Scientist: The target is a winged helix-turn-helix domain-containing protein from Nonomuraea: MTQFEFKDNEYRWVQVYELLKQRIADGVYRPDMPLPSERQLEQELGVAQKTIRKAFHRLRAEGFVYTKPHLGTFVTDHSRDVADTQGP

The starting antibody Fv is: VH: EVQLVESGGGLVQPGGSLRLSCAASGFTFSDYIMSWVRQAPGKGPEWVANINHADGLTHYVDSVKGRFTISRDNAKNSLYLQMNSLRAEDTAVYYCARPKRFGLTEAYWGQGTLVTVSS VL: DIQMTQSPSSLSASVGDRVTVTCRASEFISKFLNWYQQKPGKAPKVLIYAASKLQSGVPSRFSGSGSGTDFTLTISSLQPEDFATYYCQQTNDFPLTFGQGTKLEIK

Co-folded model of the target and the binder:
């Protein structure tokens, strides 16, 4: 198991956020699959629960994930709309 | 082509209410976060509120919490701002904005609709 | 709320000049910063996001730099269409606050 290592010159919640974004981009978490719970990620990464929560809230606020009450947090479908103009 | 068209602005007395609408076209509205940003005459923009497309997560600037309600109707490709208990300091042009596909960068803006709160 | 302070408030420059405007955050915002351009009677237009990333369709004479609290927008060779007001915006935390603006005027 490869252990994630935090850098000291950036907030841990930003680093968690970037890590989870990369995992979504790499297909580790597929659209409409549940993300690991906040508790599971806390245990995996060795950071406080509120650090994970802040990263999750940021991902949700940016549209990468969504929350279903009583079911968890899920990756947003990244399918492209044919009518949407491609832009950076 | 992305188009955002605001409507519903006008003159209203302090304490009054107004409902702004934004008609969206040229993209899959239900895939995007939507935002309201306002700009008082001669001032810089002020972010007001946004609403997530998937689960309805909302955020508001503190000065409007409890008075304004952002909502959306994905079937009508429409974004709304219900403004209650209006104050003179709410006087501004109100823009509907759509961010980049992901993130919080406002890539497309409407023409704006003017709200004037005056006795 | 995170306050964003821009300087200068206004500046005069000639076509061809190198122009620098700055934005300072009241607390650490990492790289969560946008730059917008606004011309009279128009909505703002995004130029730079994530402090240094150029938005599609924006000329390469625009660049952004900085991280943490101090950020800079640079126009390497000013063009006539660049006379406008420029705003920074932080997106580190809600509410997503803008700076007060820098007005760039013709000299």

Where do they meet?

Colleague: The light chain covers the target's helical surface around V14, Y17 and R58, while the heavy chain reaches from H57 across E62, G63 and F64 to H78 and beyond. Numbering is sequential along each chain, and residues not marked heavy or light are the target's. Every structure and binding outcome here is computed, not measured.

Scientist: Take heavy G26->D + R101->A + G103->A. Heavy G26 grazes A83, heavy R101 grazes H78, D81 and D84, and heavy G103 hydrogen-bonds to E62, backbone to backbone. Is this expected to enhance or reduce affinity?

Colleague: It's expected to enhance it, so this becomes the template, the design we build on. Heavy D26 has no lasting contact, heavy A101 brushes V82, and heavy A103 only brushes E62. Heavy H59 gains packing on A61 and heavy F102 on T76, which may explain the benefit, though no single change can take credit.

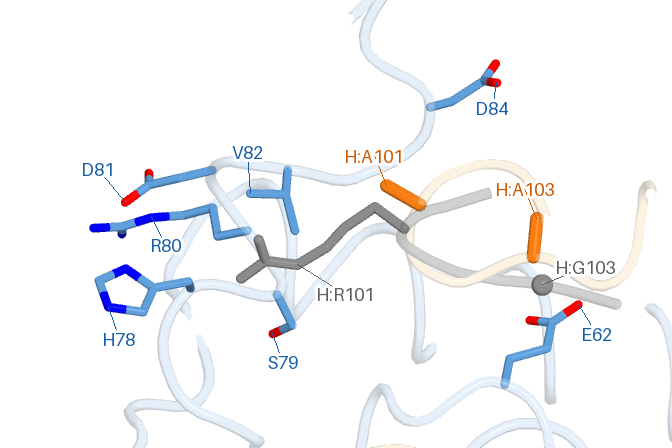
Heavy R101->A + G103->A near E62, H78 and V82, with old side chains gray, new ones orange and target residues blue. Throughout, dashed lines are the polar contacts of just the one model drawn; a bond that most other predictions lack is treated as absent in the text.

Scientist: In heavy H59->P + light F32->Y + light Y49->F, the histidine hydrogen-bonds to H57, the phenylalanine lies against W13, V14, Y17 and R58, and the framework tyrosine skims Q86. Is this a stronger predicted binder?

Colleague: No, it's predicted to be far weaker. Heavy P59 and light F49 lose contact, and light Y32 keeps only R58. Proline cannot replace histidine's hydrogen bond, and the added hydroxyl may fit the largely hydrophobic patch poorly.

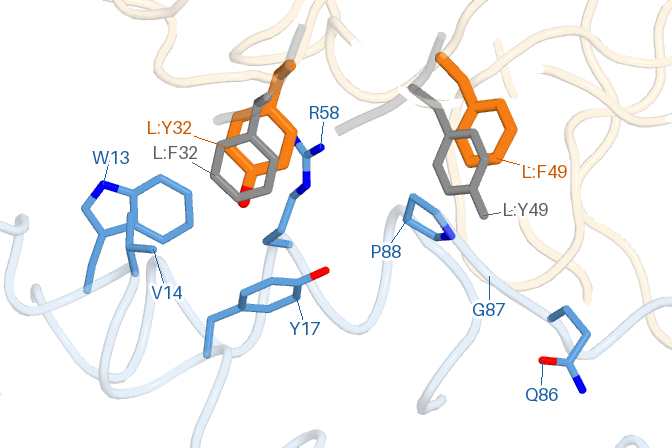
Light F32->Y + Y49->F with W13, V14, Y17, R58 and Q86.

Scientist: Heavy I33->N + H53->S + F102->I replaces side chains resting on E62, on G63, and across G63, F64, T76, H78, S79 and V82, respectively. Would dropping it mean missing a better predicted binder?

Colleague: No, drop it; modelled binding declines. Heavy N33 hydrogen-bonds to A61's backbone, heavy S53 disengages, and heavy I102 meets E62, F64, H78 and T85. Isoleucine probably cannot cover the surface as the flat ring does.

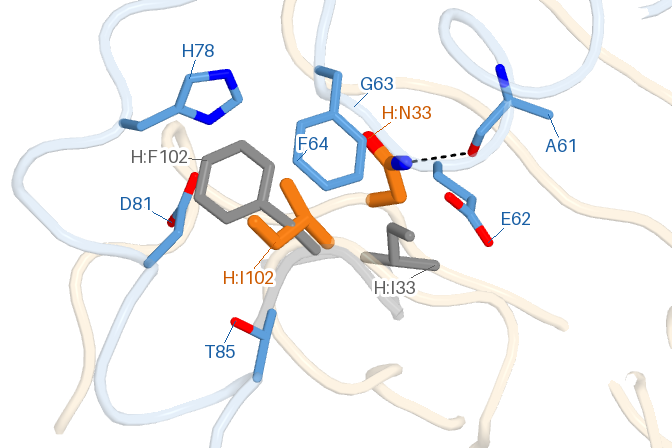
Heavy F102->I + I33->N with A61, E62, F64 and H78.

Scientist: For heavy L104->I + heavy Y108->L + light Y49->F, heavy L104 in CDR-H3 leans on E62, heavy Y108 has no stable contact, and light Y49 skims Q86. Does the modelled variant hold on more tightly?

Colleague: Seemingly not; its predicted grip loosens greatly. Heavy I104 touches A61 and E62, but the antibody shifts and heavy F102 leaves T76 and S79. Branching close to the backbone may disturb the loop.

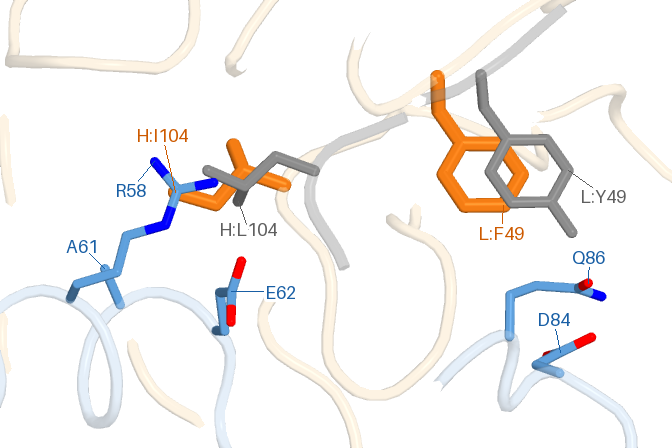
Heavy L104->I + light Y49->F with A61, E62 and Q86.

Scientist: Heavy L104->M + Y108->D replaces that same leucine on E62 and the unengaged tyrosine. Should we expect higher or lower affinity?

Colleague: Much lower, by prediction. Heavy M104 reaches R58, A61 and E62, yet the pose moves and heavy F102 loses G63, T76 and H78. The extra local contact apparently doesn't repay those losses.

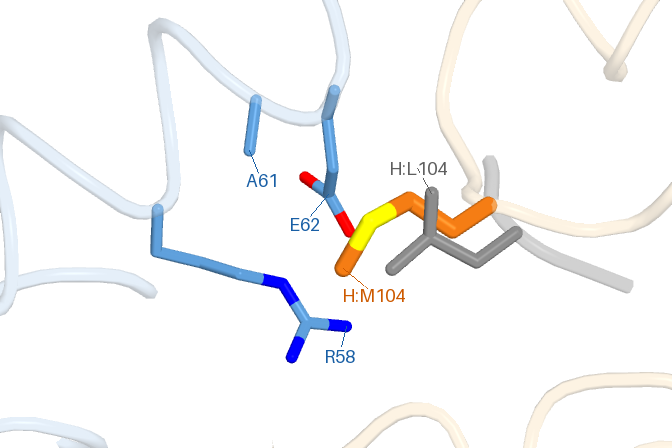
Heavy L104->M beside R58, A61 and E62.

Scientist: What about heavy R98->S + light F28->Y + light F32->S? The arginine has no steady partner; in CDR-L1, light F28 rests on Y11 and light F32 on the patch around V14. Is predicted binding stronger?

Colleague: No, it's computed to be much weaker. Light Y28 merely grazes E10, light S32 loses the patch, and the antibody repositions. Serine is probably too small and polar to replace the ring.

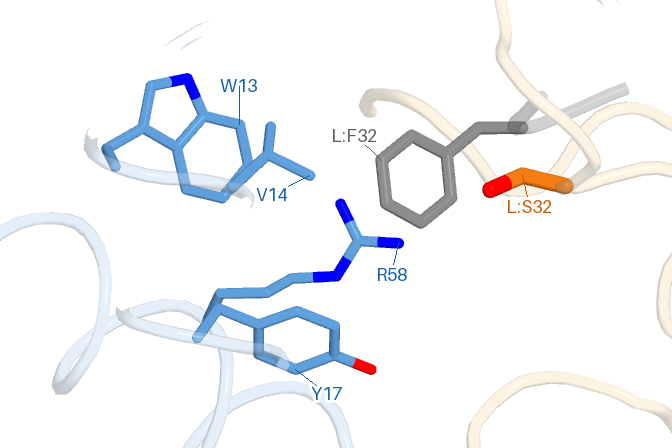
Light F32->S with W13, V14, Y17 and R58.

Scientist: I'm tempted to drop heavy A103->S + light T91->I. The alanine brushes E62, and the CDR-L3 threonine's backbone hydrogen-bonds to R58. Would I miss a better predicted binder?

Colleague: Yes, keep it; it's predicted to bind better and becomes the template. Heavy S103 still brushes E62, and light I91 retains the backbone bond. The contacts don't explain the gain.

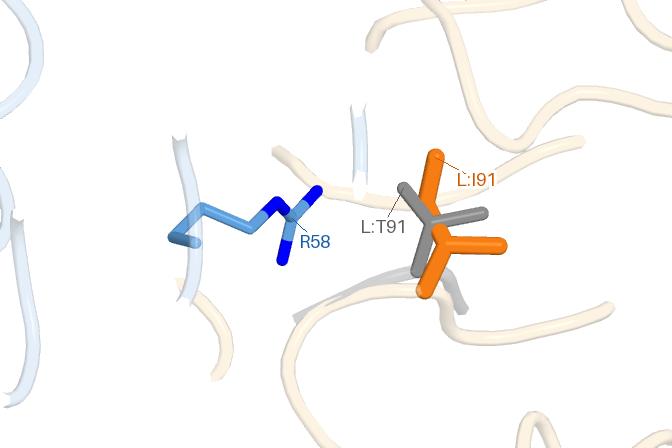
Light T91->I beside R58.

Scientist: In heavy A54->L + heavy S103->Y + light Y49->T, the CDR-H2 alanine sits against G63 and T76, while the others skim E62 and Q86. Is the modelled hold tighter?

Colleague: Seemingly not; it's predicted to be far looser. Heavy L54 meets Y66 instead, heavy Y103 grazes E62, and light T49 disengages. The pose shifts, and heavy H59 loses its bond to H57. Added bulk may displace the heavy chain.

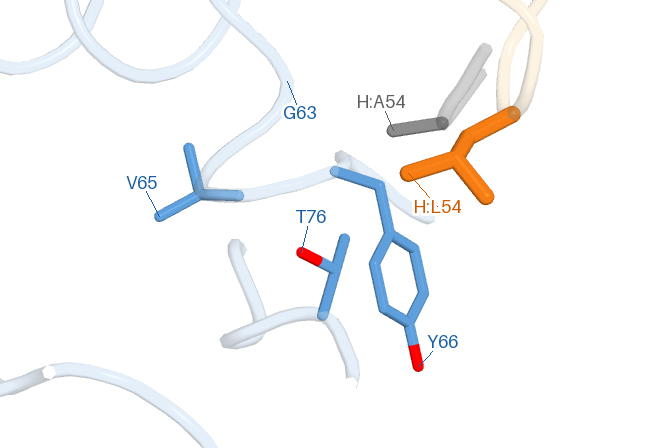
Heavy A54->L with G63, Y66 and T76.

Scientist: Consider heavy K100->S + heavy L104->Q + light F32->W. The lysine has no lasting contact, the leucine now lies against R58 and E62, and the phenylalanine covers the V14 patch. Is it expected to enhance or reduce affinity?

Colleague: It's expected to reduce it sharply. No reliable pose emerges, so contacts cannot tell us why.

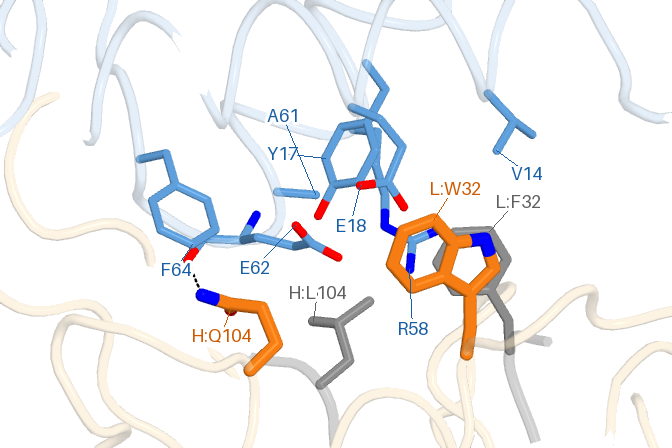
Light F32->W + heavy L104->Q with V14, Y17, R58 and E62.

Scientist: Heavy L104->R + light F28->L + light N92->S replaces that leucine, the ring on Y11, and an asparagine whose backbone bonds to R58. Is it a stronger binder in the model?

Colleague: No, it's predicted to be far weaker, and its placement is too uncertain to read. An arginine near R58 could be repelled, but that is conjecture.

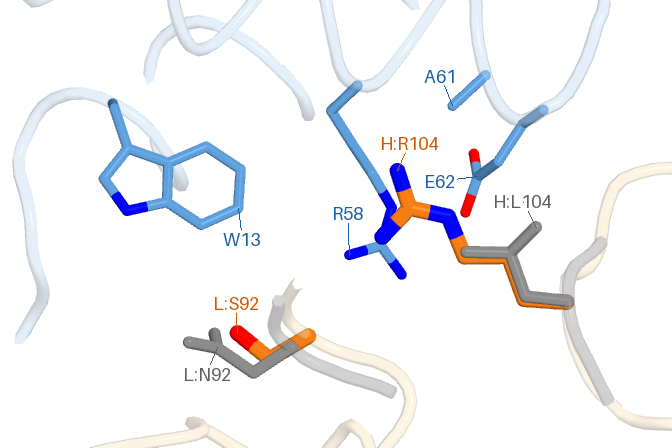
Heavy L104->R + light N92->S, laid onto the template's pose, with W13, R58 and E62.

Scientist: In heavy S103->T + light I91->E + light F94->D, the serine grazes E62, the isoleucine's backbone bonds to R58, and the phenylalanine covers H57 and A61. Would skipping it forfeit a predicted gain?

Colleague: No, skip it; computed binding falls steeply. Heavy T103 still grazes E62. Light E91 adds a salt bridge to R58 but sits near the negative E62, light D94 loses contact, and the pose moves. Repulsion and lost packing probably outweigh the bridge.

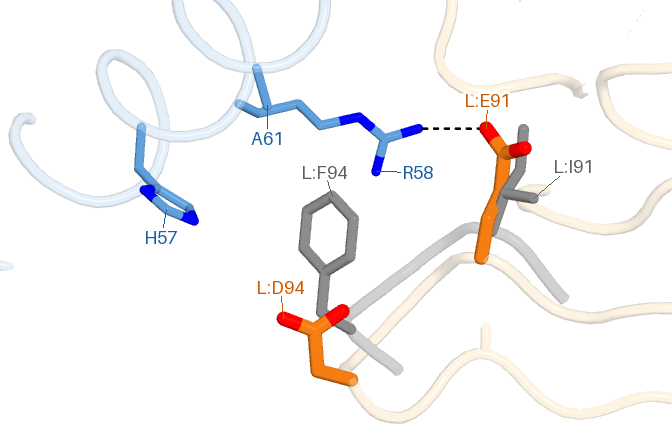
Light I91->E + F94->D with H57, R58 and A61.

Scientist: Light F32->H + Y49->L changes the ring on W13, V14, Y17 and R58 and the tyrosine skimming Q86. Does the model hold on more tightly?

Colleague: Seemingly not; the predicted grip loosens. Light H32 keeps only V14 and light L49 has no steady partner, although light D93 gains a salt bridge with K54. The smaller, more polar ring likely covers the patch less well.

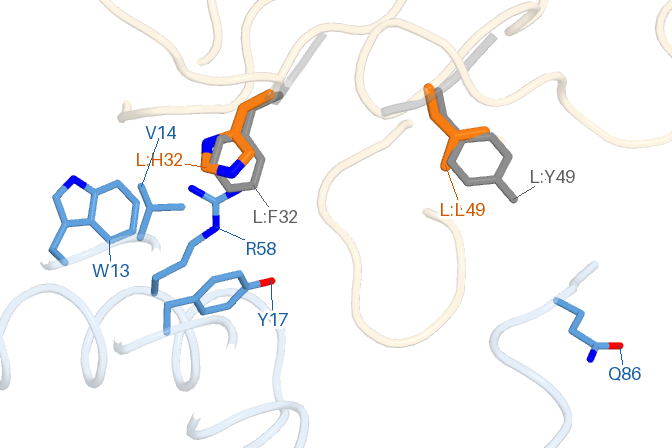
Light F32->H + Y49->L with W13, V14, Y17, R58 and Q86.

Scientist: For heavy S103->R + light S30->Y + light N92->K, heavy S103 brushes E62, light S30 hydrogen-bonds to E10, and light N92's backbone bonds to R58. Is affinity expected to rise or fall?

Colleague: It's expected to fall a long way. Heavy R103 approaches the positive K21, light Y30 trades the hydrogen bond for packing on Y11 and V14, and light K92 keeps the backbone bond. The antibody shifts and CDR-H2 loses packing, perhaps partly through that charge repulsion.

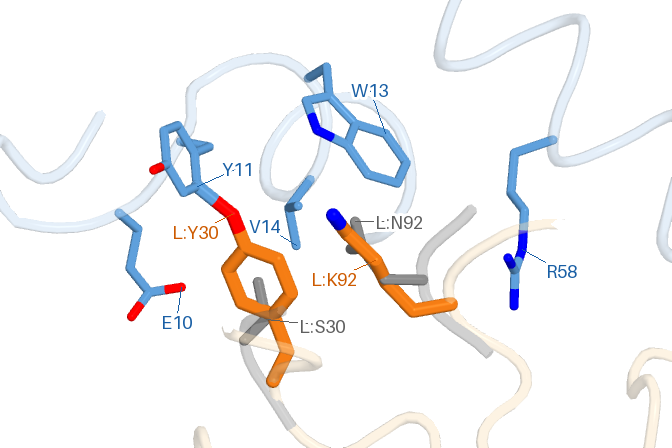
Light S30->Y + N92->K with E10, Y11, V14 and R58.

Scientist: Heavy F102->D + light F32->Y + light Y49->F alters the ring around F64 and H78, the ring on the V14 patch, and the faint Q86 contact. Is it predicted to bind more strongly?

Colleague: No, much more weakly in the model. Heavy D102 touches F64 and hydrogen-bonds to H78, light Y32 only grazes Y17 and E18, and light F49 disengages. The pose shifts, plausibly because both aromatic footholds shrink.

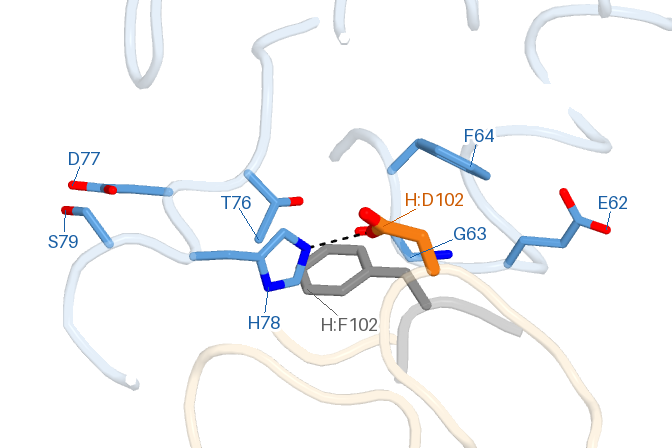
Heavy F102->D with G63, F64, T76 and H78.

Scientist: Suppose I drop heavy N52->D + F102->L. The asparagine hydrogen-bonds to R60's backbone, and the phenylalanine spans that broad surface around F64. Do I miss a better predicted binder?

Colleague: No, drop it; modelled binding declines severely. Heavy D52 scarcely reaches R60, and heavy L102 retains only G63 and F64. Aspartate lacks asparagine's hydrogen-bond donor and leucine lacks the ring's reach, so either could be responsible.

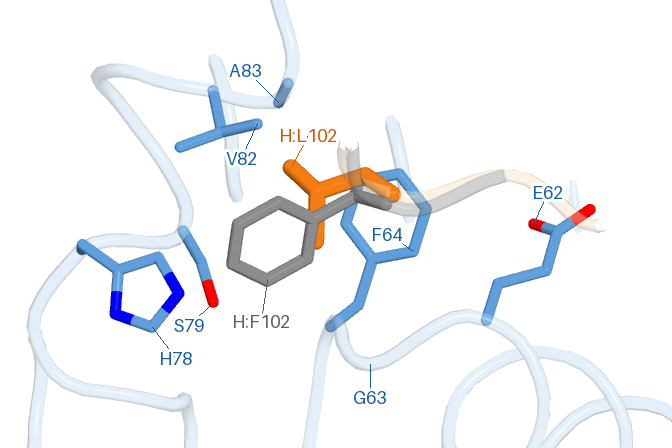
Heavy F102->L with G63, F64, H78 and V82.

Scientist: In heavy I33->N + A101->R + T105->V, the CDR-H1 isoleucine rests on E62, the alanine now rests on V82, and the threonine has no stable contact. Does the modelled grip tighten?

Colleague: Seemingly yes; it's predicted to tighten, making this the template. Heavy N33 hydrogen-bonds to E62's backbone, the restored heavy R101 grazes H78, and heavy V105 stays unengaged. Heavy H53 also gains a bond to G63's backbone. Those bonds may help, but the same asparagine appears in an earlier losing variant, so its companions probably matter.

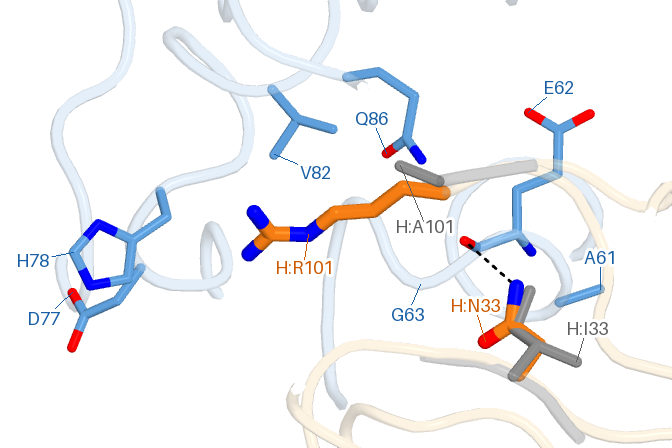
Heavy I33->N + A101->R with E62, G63, H78 and V82.

Scientist: With heavy Y108->F + light F28->M + light F94->L, the tyrosine starts unengaged, light F28 has packing and a backbone hydrogen bond with Y11, and light F94 covers A61. Is this a stronger predicted binder?

Colleague: No, it's computed to be far weaker. Heavy F108 reaches P88, but light M28 keeps only the packing on Y11, and light L94 loses contact. Heavy D55, heavy H59 and heavy L104 lose packing too, suggesting that the light-chain rings help seat the whole antibody.

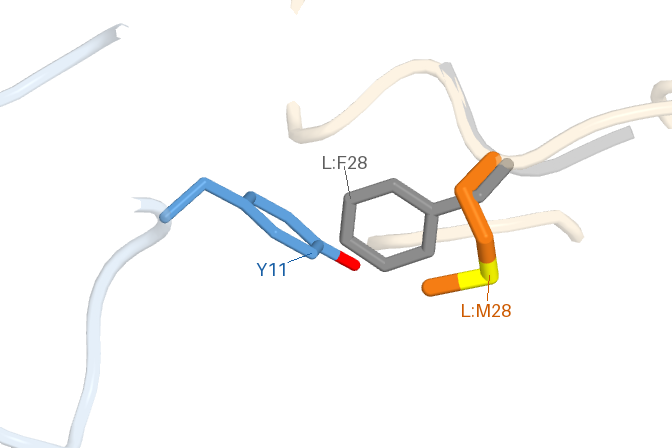
Light F28->M beside Y11, with the template laid onto the variant's pose.

Scientist: Which design comes out best?

Colleague: The one carrying heavy G26->D + I33->N + G103->S + T105->V and light T91->I, predicted to bind far better than the start: VH: EVQLVESGGGLVQPGGSLRLSCAASDFTFSDYNMSWVRQAPGKGPEWVANINHADGLTHYVDSVKGRFTISRDNAKNSLYLQMNSLRAEDTAVYYCARPKRFSLVEAYWGQGTLVTVSS VL: DIQMTQSPSSLSASVGDRVTVTCRASEFISKFLNWYQQKPGKAPKVLIYAASKLQSGVPSRFSGSGSGTDFTLTISSLQPEDFATYYCQQINDFPLTFGQGTKLEIK

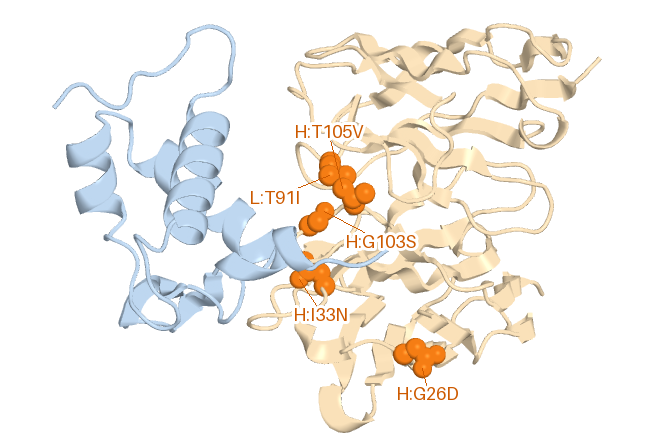
The final complex, with the target pale blue, the antibody pale orange and side chains that differ from the start as orange spheres.

Scientist: So what does this target want from a binder?

Colleague: The predictions favor two phenylalanine anchors: heavy F102 across G63, F64, T76, H78, S79 and V82, and light F32 against W13, V14, Y17 and R58. They also favor rings at light F28 and light F94, on Y11 and A61, and heavy L104 against R58 and E62. Every variant replacing any of these fares worse, though always alongside other changes.

Around them, the favored design places polar side chains against the target's backbone: heavy N33 to E62, heavy N52 to R60, heavy H53 to G63 and heavy D55 to T67. Heavy D55 also forms a salt bridge with R60, while heavy H59 bonds to H57 and light S30 to E10. The backbones of light I91 and light N92 hold R58.

The predictions lean toward small residues at heavy 54 and heavy 103, and away from placing like charges near E62 or K21. Above all, they discourage gaining a local contact at the cost of unseating either aromatic anchor.